Tuning a minibinder against a BrnT family toxin

The starting design was a helical minibinder of 87 residues, with its first two helices lying across a mostly helical face of a BrnT family toxin from Sphingomonadales.

Target: MEVLMTVFQPVSHSSDRVMAVLVAGLELEFGRGAAEALAQRFIAAEECDFTWDARDQERWLGAYEAPGDSDFELDRVAIIGFLDRQWFVAVCIVDGDGMAHGMIGRRTFSNEQGARKAFVTQR

Starting binder: SEEELEKINKIAKKILRRNLALLKSMVEEFPPGTSKKEAAKKIKRVFKQLEDIDVERYIPFTSMTIEEFRELIKEIQENIIKNYFNQ

Structure prediction before any mutation:
């Protein structure tokens, strides 16, 4: 098993540990409820990064219209890939540098054919 | 190498954006009247907890030593705090 090819494989299963460490530290400063909300936002951003990195193919869907009157240059990008032993299809919000800022949705599939069908129709 | 530098820059940008977003969220949660100095100090404490996590998650994708990568992470965190608070 080649380590480099699997190193971009998911770290999402270790998110429980990251969550625990963050909540413990944040709780001291902000209290339990706020700490959990802050940590969850951090974990969601992290999962977006790793999903984006695991993409095999992209299909650019057009500009992402942020709420309000904005000049942000963000795009919606459908992606298909393999992460955590599952095929996935997701829509990511990507900037002009090719960095993912968010993820609108992520669906997992037990096989490539199902993911491919979802990928080509994803809006 | 140029390829390795580009990979390190992408990792650094991810760390920067993630930690900056967390900082902005933390700033919103501080009690009214919290000074910039007090806020920065508390944010530094949280960022220190992230250092080990970021090392564990990203070191396999870089040729940097653990020590070099920790210094990169610390520099990113310090710049985030300074730029946000104008220090």
């Amino acid at each position: 098993m080649e380590v480099l090819m699997t190193v971009f494989q998911p770290v999402s299963h270790s998110s429980d540990r990251v969550m625990a460490v963050l909540v413990a530290g944040l709780e001291l400063e902000f209290g339990r409820g706020a700490a959990e909300a802050l940590a969850q936002r951090f974990i969601a951003a992290e999962e977006c990064d790793f999903t984006w990195d695991a993409r095999d193919q992209e299909r650019w869907l057009g500009a992402y219209e942020a709420p309000g009157d904005s000049d942000f240059e963000l795009d919606r990008v459908a992606i298909i890939g393999f992460l955590d032993r599952q095929w996935f299809v997701a829509v990511c919000i990507v900037d002009g540098d090719g960095m993912a800022h968010g993820m609108i949705g992520r669906r997992t599939f037990s096989n490539e054919q199902g993911a491919r069908k979802a990928f080509v129709t994803q809006r | 190498s140029e390829e390795e530098l580009e990979k390190i820059n992408k990792i650094a940008k991810k760390i920067l954006r993630r930690n900056l977003a967390l900082l902005k969220s933390m700033v919103e949660e501080f009690p009214p009247g919290t000074s910039k100095k007090e806020a920065a100090k508390k944010i530094k404490r949280v960022f220190k907890q992230l250092e080990d996590i970021d090392v564990e998650r990203y070191i396999p994708f870089t040729s940097m030593t653990i020590e070099e990568f920790r210094e990169l992470i610390k520099e990113i965190q310090e710049n985030i705090i300074k730029n946000y608070f104008n220090q």

All structures here were computed, and each effect reflects a model's assessment of the interface rather than a measurement.

Binder L22, M26, F30, V46, L50 and I53 covered a hydrophobic stretch formed by target V18, V21, L22, L26, F30 and F42. Around it, binder K14, R45, E56 and R57 made salt bridges to target D53, E29, R17 and E46, respectively. Each round began from the best design so far, called the reference, and replacements were always in the binder.

Round 1 tried R18→I/R45→S, and predicted affinity fell sharply. Binder R18 had rested against target F42, A45 and E46, while binder R45 paired with target E29. The shorter, neutral side chains probably lacked both the reach and the charge for this acidic surface. The variant could not be placed reliably, leaving its new contacts unknown.

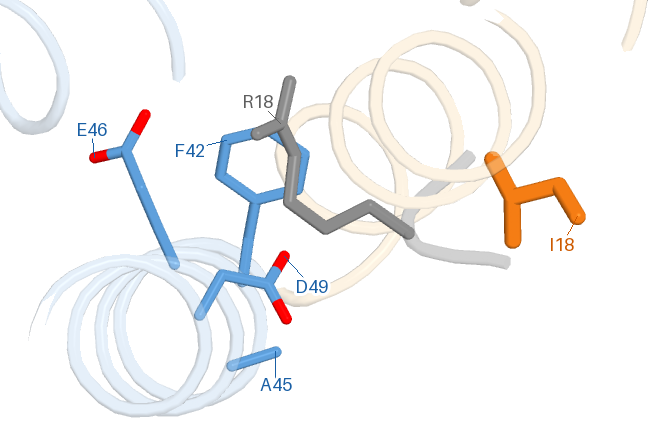
R18→I overlaid on the reference pose near target F42, A45 and E46, with the old side chain gray, the new one orange and target residues blue. Here and below, any dashes link polar atoms that lie close in one sampled model; the text counts only contacts that most of the models share.

In round 2, L50→Y/R57→W/P60→L was predicted to be very damaging. Binder L50 had nestled against target L22 and F42, where tyrosine may have been too bulky. Tryptophan could not reproduce the salt bridge from binder R57 to target E46. With no dependable pose, neither explanation could be confirmed.

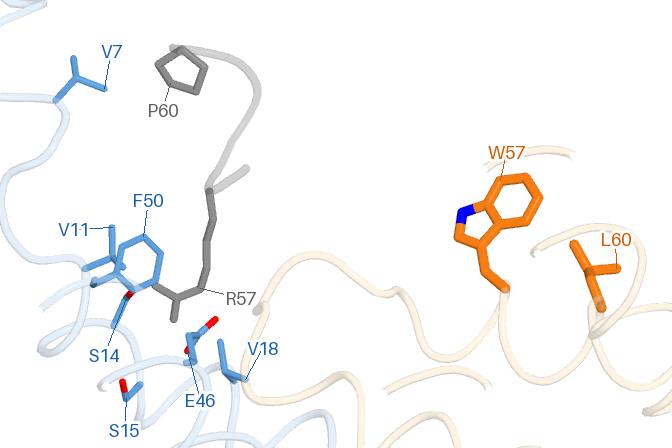
R57→W/P60→L overlaid on the reference pose near target V7, V18, E46 and F50.

With E29→K/F30→P/P60→I in round 3, the modelled interaction got much weaker. Binder E29 and F30 had both touched target F30, with the glutamate also reaching target L38. The replacements reversed a charge, removed an aromatic ring and changed where prolines constrained the backbone, any of which might have unsettled the complex.

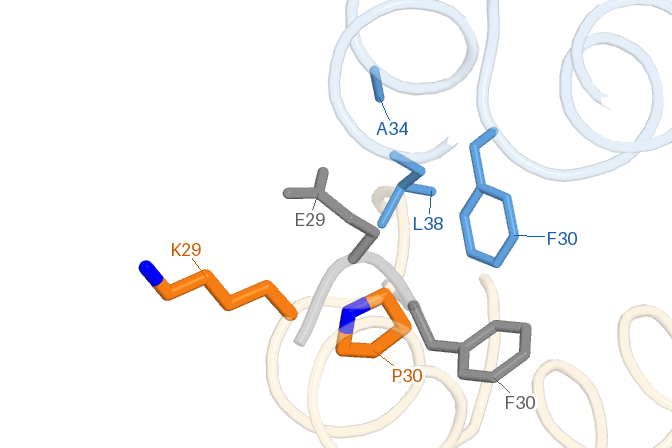
E29→K/F30→P on the reference pose beside target F30, A34 and L38.

The round 4 variant, L50→M/I53→T/E56→F, was predicted to bind far worse. Binder I53 had covered target V18 and V21, a greasy patch less suited to small, polar threonine. Phenylalanine removed the charge facing target R17, and methionine altered the side chain facing target L22 and F42. Their effects could not be separated.

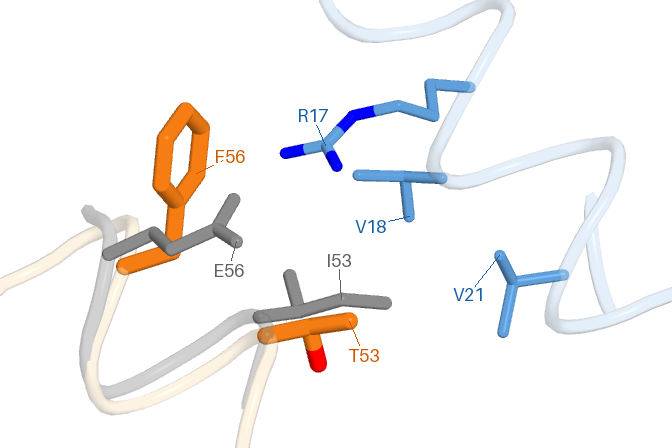
I53→T/E56→F on the reference pose beside target R17, V18 and V21.

Round 5 brought K14→E/R17→M/F30→D, predicted to be strongly harmful. Binder K14 had lain near target D49 and D53, which would probably repel a glutamate. Methionine lacked the group that binder R17 used to hydrogen bond to the backbone of target A100, and aspartate was an unlikely partner for target F30.

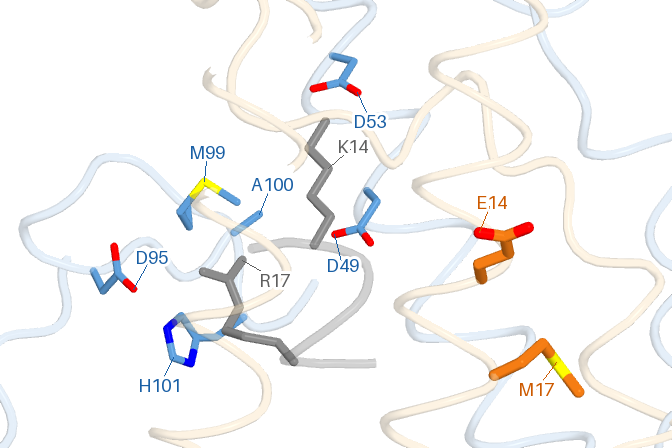
K14→E/R17→M overlaid on the reference pose near target D49, D53, M99 and A100.

After E56→V/P60→L in round 6, predicted affinity fell steeply. Valine could not maintain the salt bridge to target R17, a plausible cause. Binder P60 had no consistent target contact, but it may have shaped the second helix, so the loss could not be pinned on the valine alone.

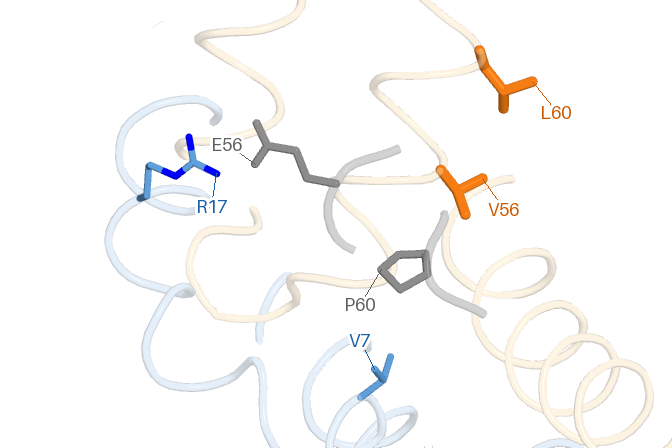
E56→V/P60→L on the reference pose with target V7 and R17.

Round 7 tested R17→H/L22→I/L50→V, and the modelled interaction became far weaker. Binder L22 and L50 had both leaned on target F42. Isoleucine and valine are hydrophobic too, but they branch closer to the backbone and may have fitted less snugly. Histidine may also have been too short to replace arginine's bond to target A100.

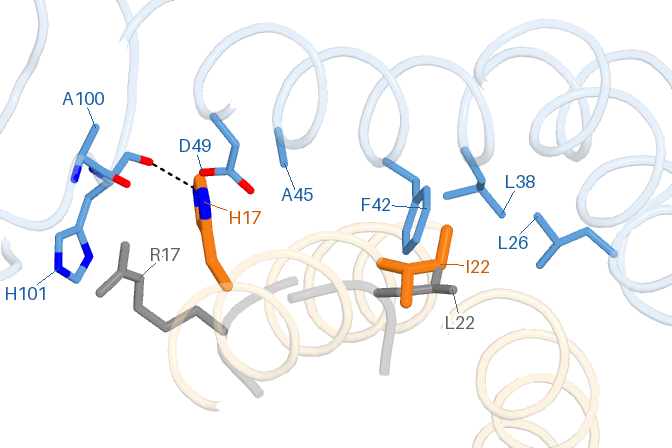
R17→H/L22→I with target L38, F42, D49 and A100.

F30→W/I53→L/F61→W, in round 8, was predicted to be highly damaging. Binder F30 had met target F30, binder I53 had met target V18 and V21, and binder F61 had no regular partner. All stayed hydrophobic, suggesting a problem of size or shape, although the pose was too uncertain to show one.

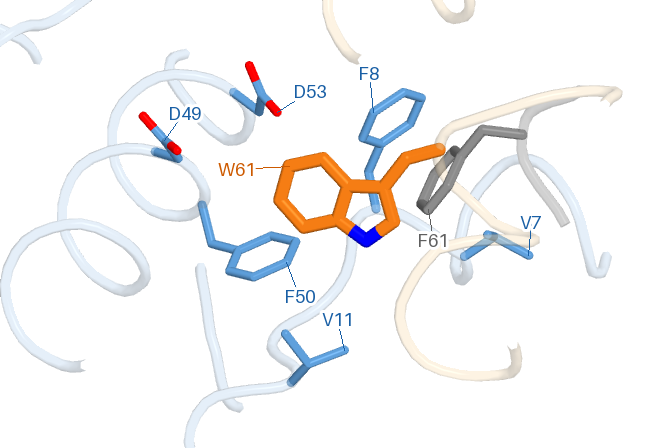
F61→W overlaid on the reference pose near target F8, V11 and F50.

Round 9 introduced K14→L/R17→K/F61→L, and predicted affinity rose. Binder L14 gave up the lysine's contacts with target D49 and D53 and settled against target F8. Binder L61 reached the same loop, touching target F8, Q9 and P10. Binder K17 left target M99 but kept the hydrogen bond to the backbone of target A100 and added a salt bridge to target D49. Meanwhile, binder K10 took over the pairing with target D53.

Covering target F8 while still satisfying the nearby acids probably explained the gain, though no replacement could claim it alone. This variant became the reference.

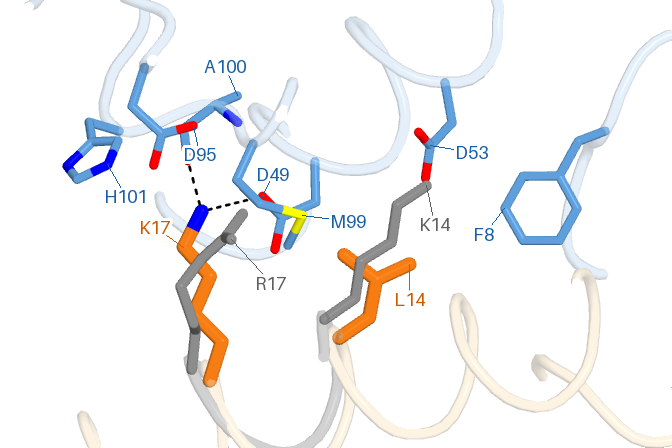
K14→L/R17→K with target F8, D49, D53 and A100.

Round 10's E28→W/E56→Q/R57→Y variant was predicted to bind much worse. In the new reference, binder E28, E56 and R57 formed salt bridges with target R41, R17 and E46, respectively, and the binder arginine also bonded to the backbone of target V11. Every incoming side chain was neutral, so lost charge pairing was a likely cause.

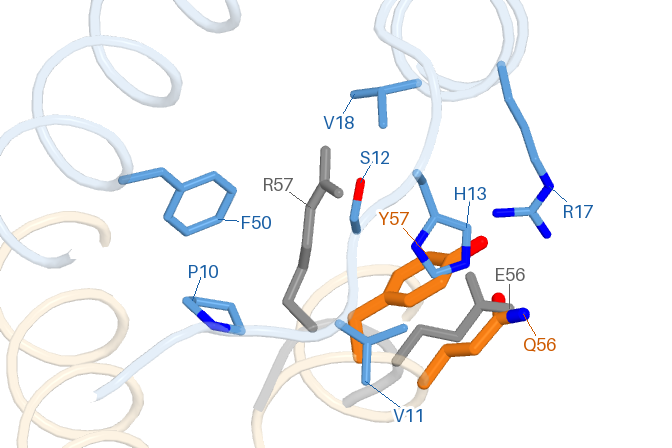
E56→Q/R57→Y on the reference pose near target V11, R17, V18 and F50.

K13→R/L14→P/L61→Q followed in round 11 and was predicted to be severely harmful. Binder K13 had no lasting contact, but both leucines had touched target F8. Proline may have distorted the first helix, while glutamine offered a polar group to a largely nonpolar spot.

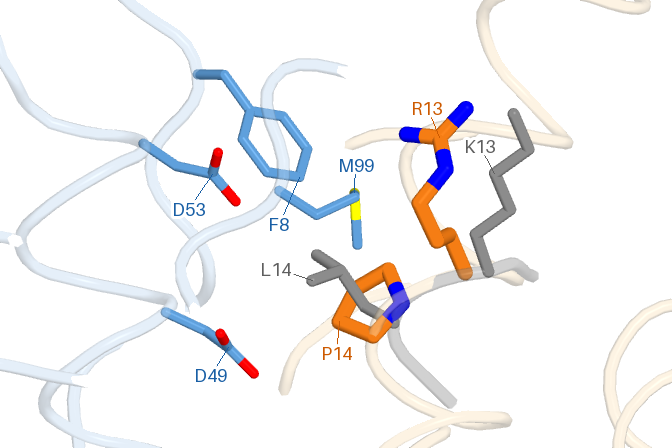
K13→R/L14→P overlaid on the reference pose near target F8, D49, D53 and M99.

For L22→Y/V46→F in round 12, the modelled interaction got far weaker. Binder L22 had sat against target F42, and binder V46 against target L26. Aromatic rings may have overfilled this central region, though no trustworthy pose emerged to confirm crowding.

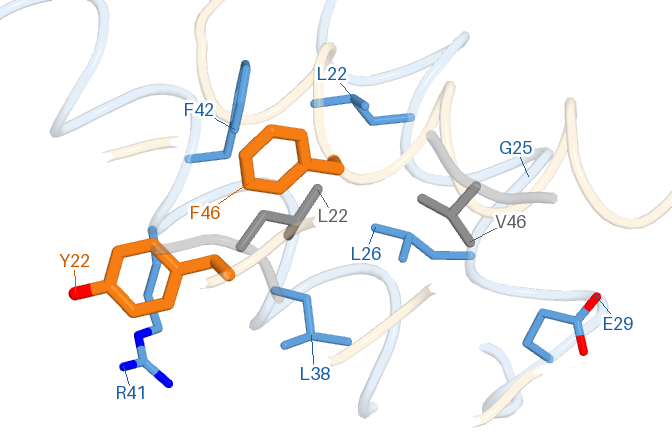
L22→Y/V46→F on the reference pose among target G25, L26, L38 and F42.

Round 13 combined R18→L/M64→L/L72→M, and predicted affinity fell a long way. In the reference, binder R18 lay against target F42 and F50 while pairing with target E46 and D49. Arginine can serve rings and acids at once, which leucine cannot. Binder M64 and L72 made no persistent target contacts, although indirect effects remained possible.

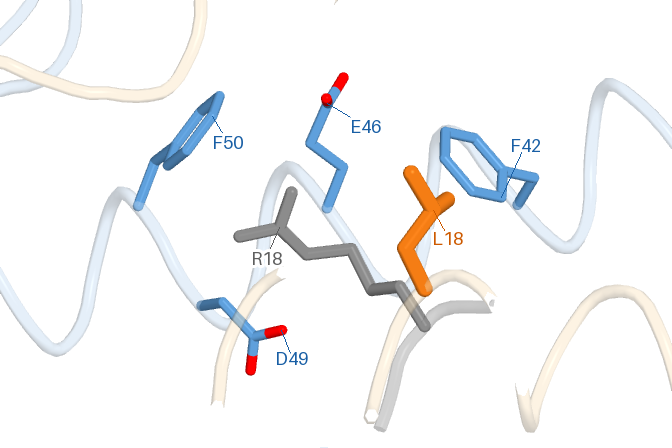
R18→L overlaid on the reference pose beside target F42, E46, D49 and F50.

In round 14, S25→D/K42→R was predicted to be advantageous. Binder S25 had hydrogen bonded to target R41. Aspartate made that a salt bridge and also touched target L38, while binder E28 lost its own bridge to that arginine. Binder K42 had merely rested against target E29, whereas R42 added a salt bridge and a hydrogen bond to that residue's backbone. Better charge pairing at either site may have helped, and both replacements entered the reference.

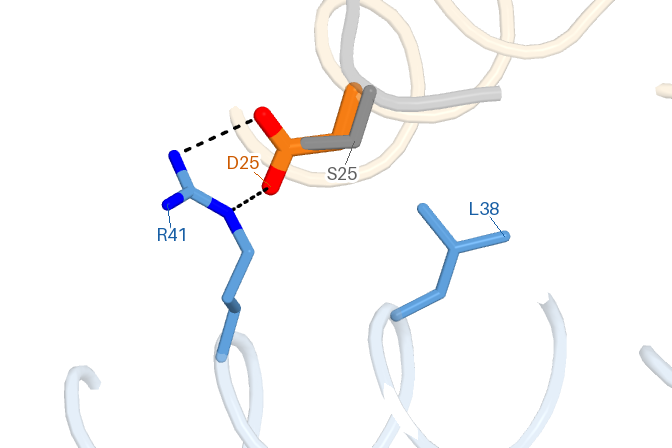
S25→D beside target L38 and R41.

With D25→G/R42→Q/R57→E, the round 15 design was predicted to bind far worse. Glycine and glutamine removed the charges paired with target R41 and E29. Glutamate at binder position 57 would face target E46, probably turning attraction into repulsion.

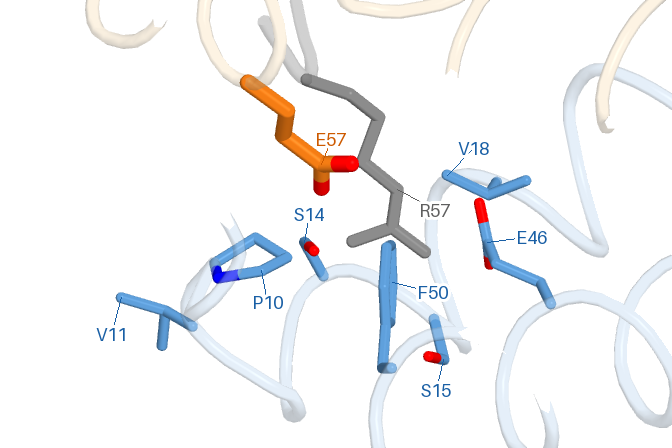
R57→E on the reference pose near target V18, E46 and F50.

Round 16 tried L14→A/E29→R/E56→K, and the modelled interaction became much weaker. Binder A14 lost the leucine's contact with target F8 and only grazed target D49 and M99. Binder R29 still lay against target F30 and L38 but brought positive charge close to target R41. Binder K56 likewise faced target R17 with a like charge where a salt bridge had been. Repulsion and thinner packing probably both contributed.

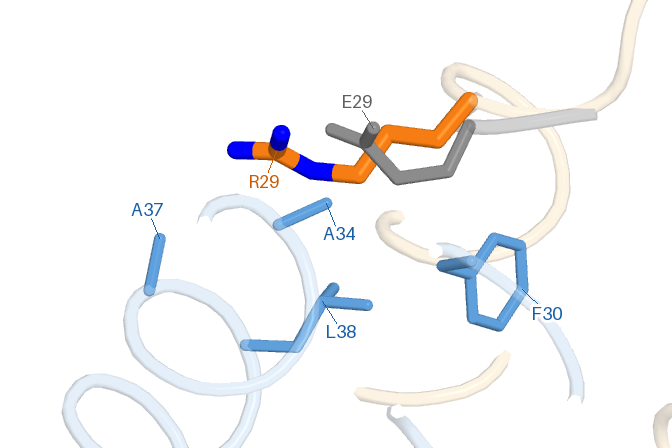
E29→R with target F30, A34, A37 and L38.

K7→R/K10→R/Y58→F, in round 17, was predicted to be helpful. Binder position 7 had no stable contact before or after. Binder R10 kept the lysine's salt bridge to target D53 but no longer touched target F8. Binder Y58 had contacted target F8, and F58 reached target F50 as well, while binder R57 shifted from target F50 to V18. Dropping the hydroxyl may have suited this aromatic cluster, although the contacts did not single out a cause. All three replacements were carried forward.

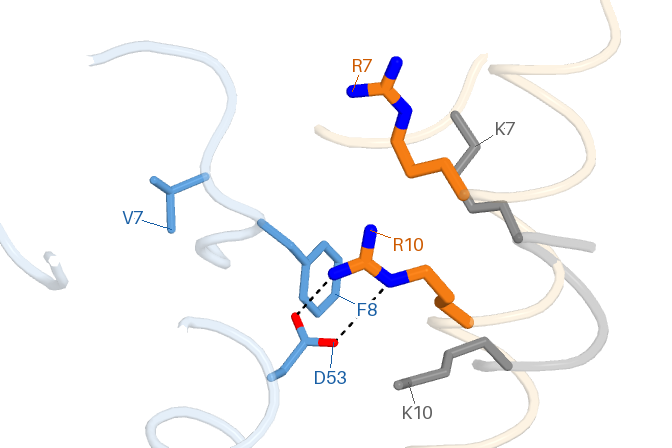
K7→R/K10→R with target V7, F8 and D53.

Round 18 tested E6→K/R57→Q/M64→L, and predicted affinity fell heavily. Of the replaced residues, only binder R57 had consistently touched the target, at V18 and through its salt bridge to E46. Losing that charge was the simplest explanation, though it was not tested alone.

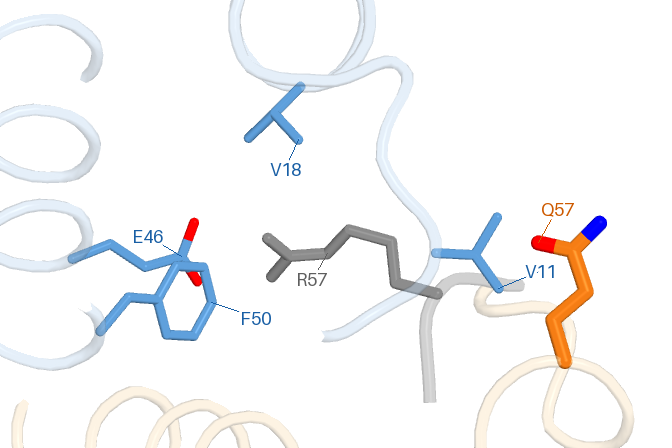
R57→Q overlaid on the reference pose near target V11, V18, E46 and F50.

The best design was the round 17 variant, carrying K7→R/K10→R/K14→L/R17→K/S25→D/K42→R/Y58→F/F61→L. It was predicted to bind far better than the start, with a confidently modelled interface.

Final binder: SEEELERINRIAKLILKRNLALLKDMVEEFPPGTSKKEAAKRIKRVFKQLEDIDVERFIPLTSMTIEEFRELIKEIQENIIKNYFNQ

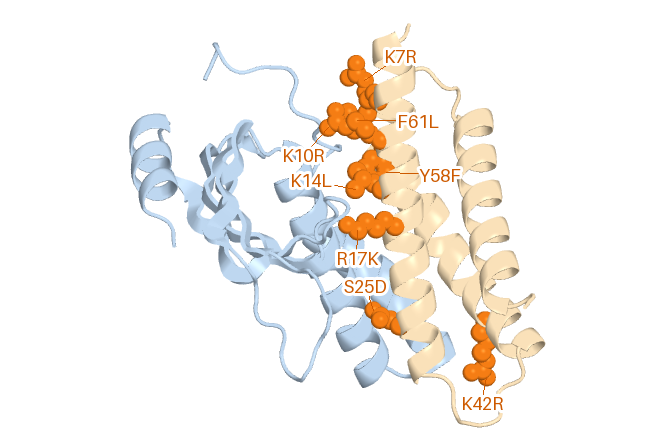
The final complex, with the target pale blue, the binder pale orange and side chains that differ from the start as orange spheres.

For this target, the predictions favored a closely fitted hydrophobic center. Binder L22 and L50 met target F42, binder M26 and V46 met target L26, binder F30 met target F30, and binder I53 covered target V18 and V21. They also favored extending that surface toward target F8, P10 and F50, with leucines at binder positions 14 and 61 and phenylalanine at 58.

Around the center, the favored designs matched charges. Binder R10, K17, R18 and R57 served the acidic patch of target E46, D49 and D53, with the lysine also bonding to the backbone of target A100. Binder R42 and R45 paired with target E29, while binder D25 and E56 paired with target R41 and R17.

Because replacements came in groups, the lessons for single positions remain inferences. Still, every variant that altered binder R18, E56 or R57 was predicted to bind far worse. The predictions favored keeping those charges, and avoiding added positive charge near target R17 and R41, proline within the binder's first helix, and bulkier or differently branched side chains in the hydrophobic center.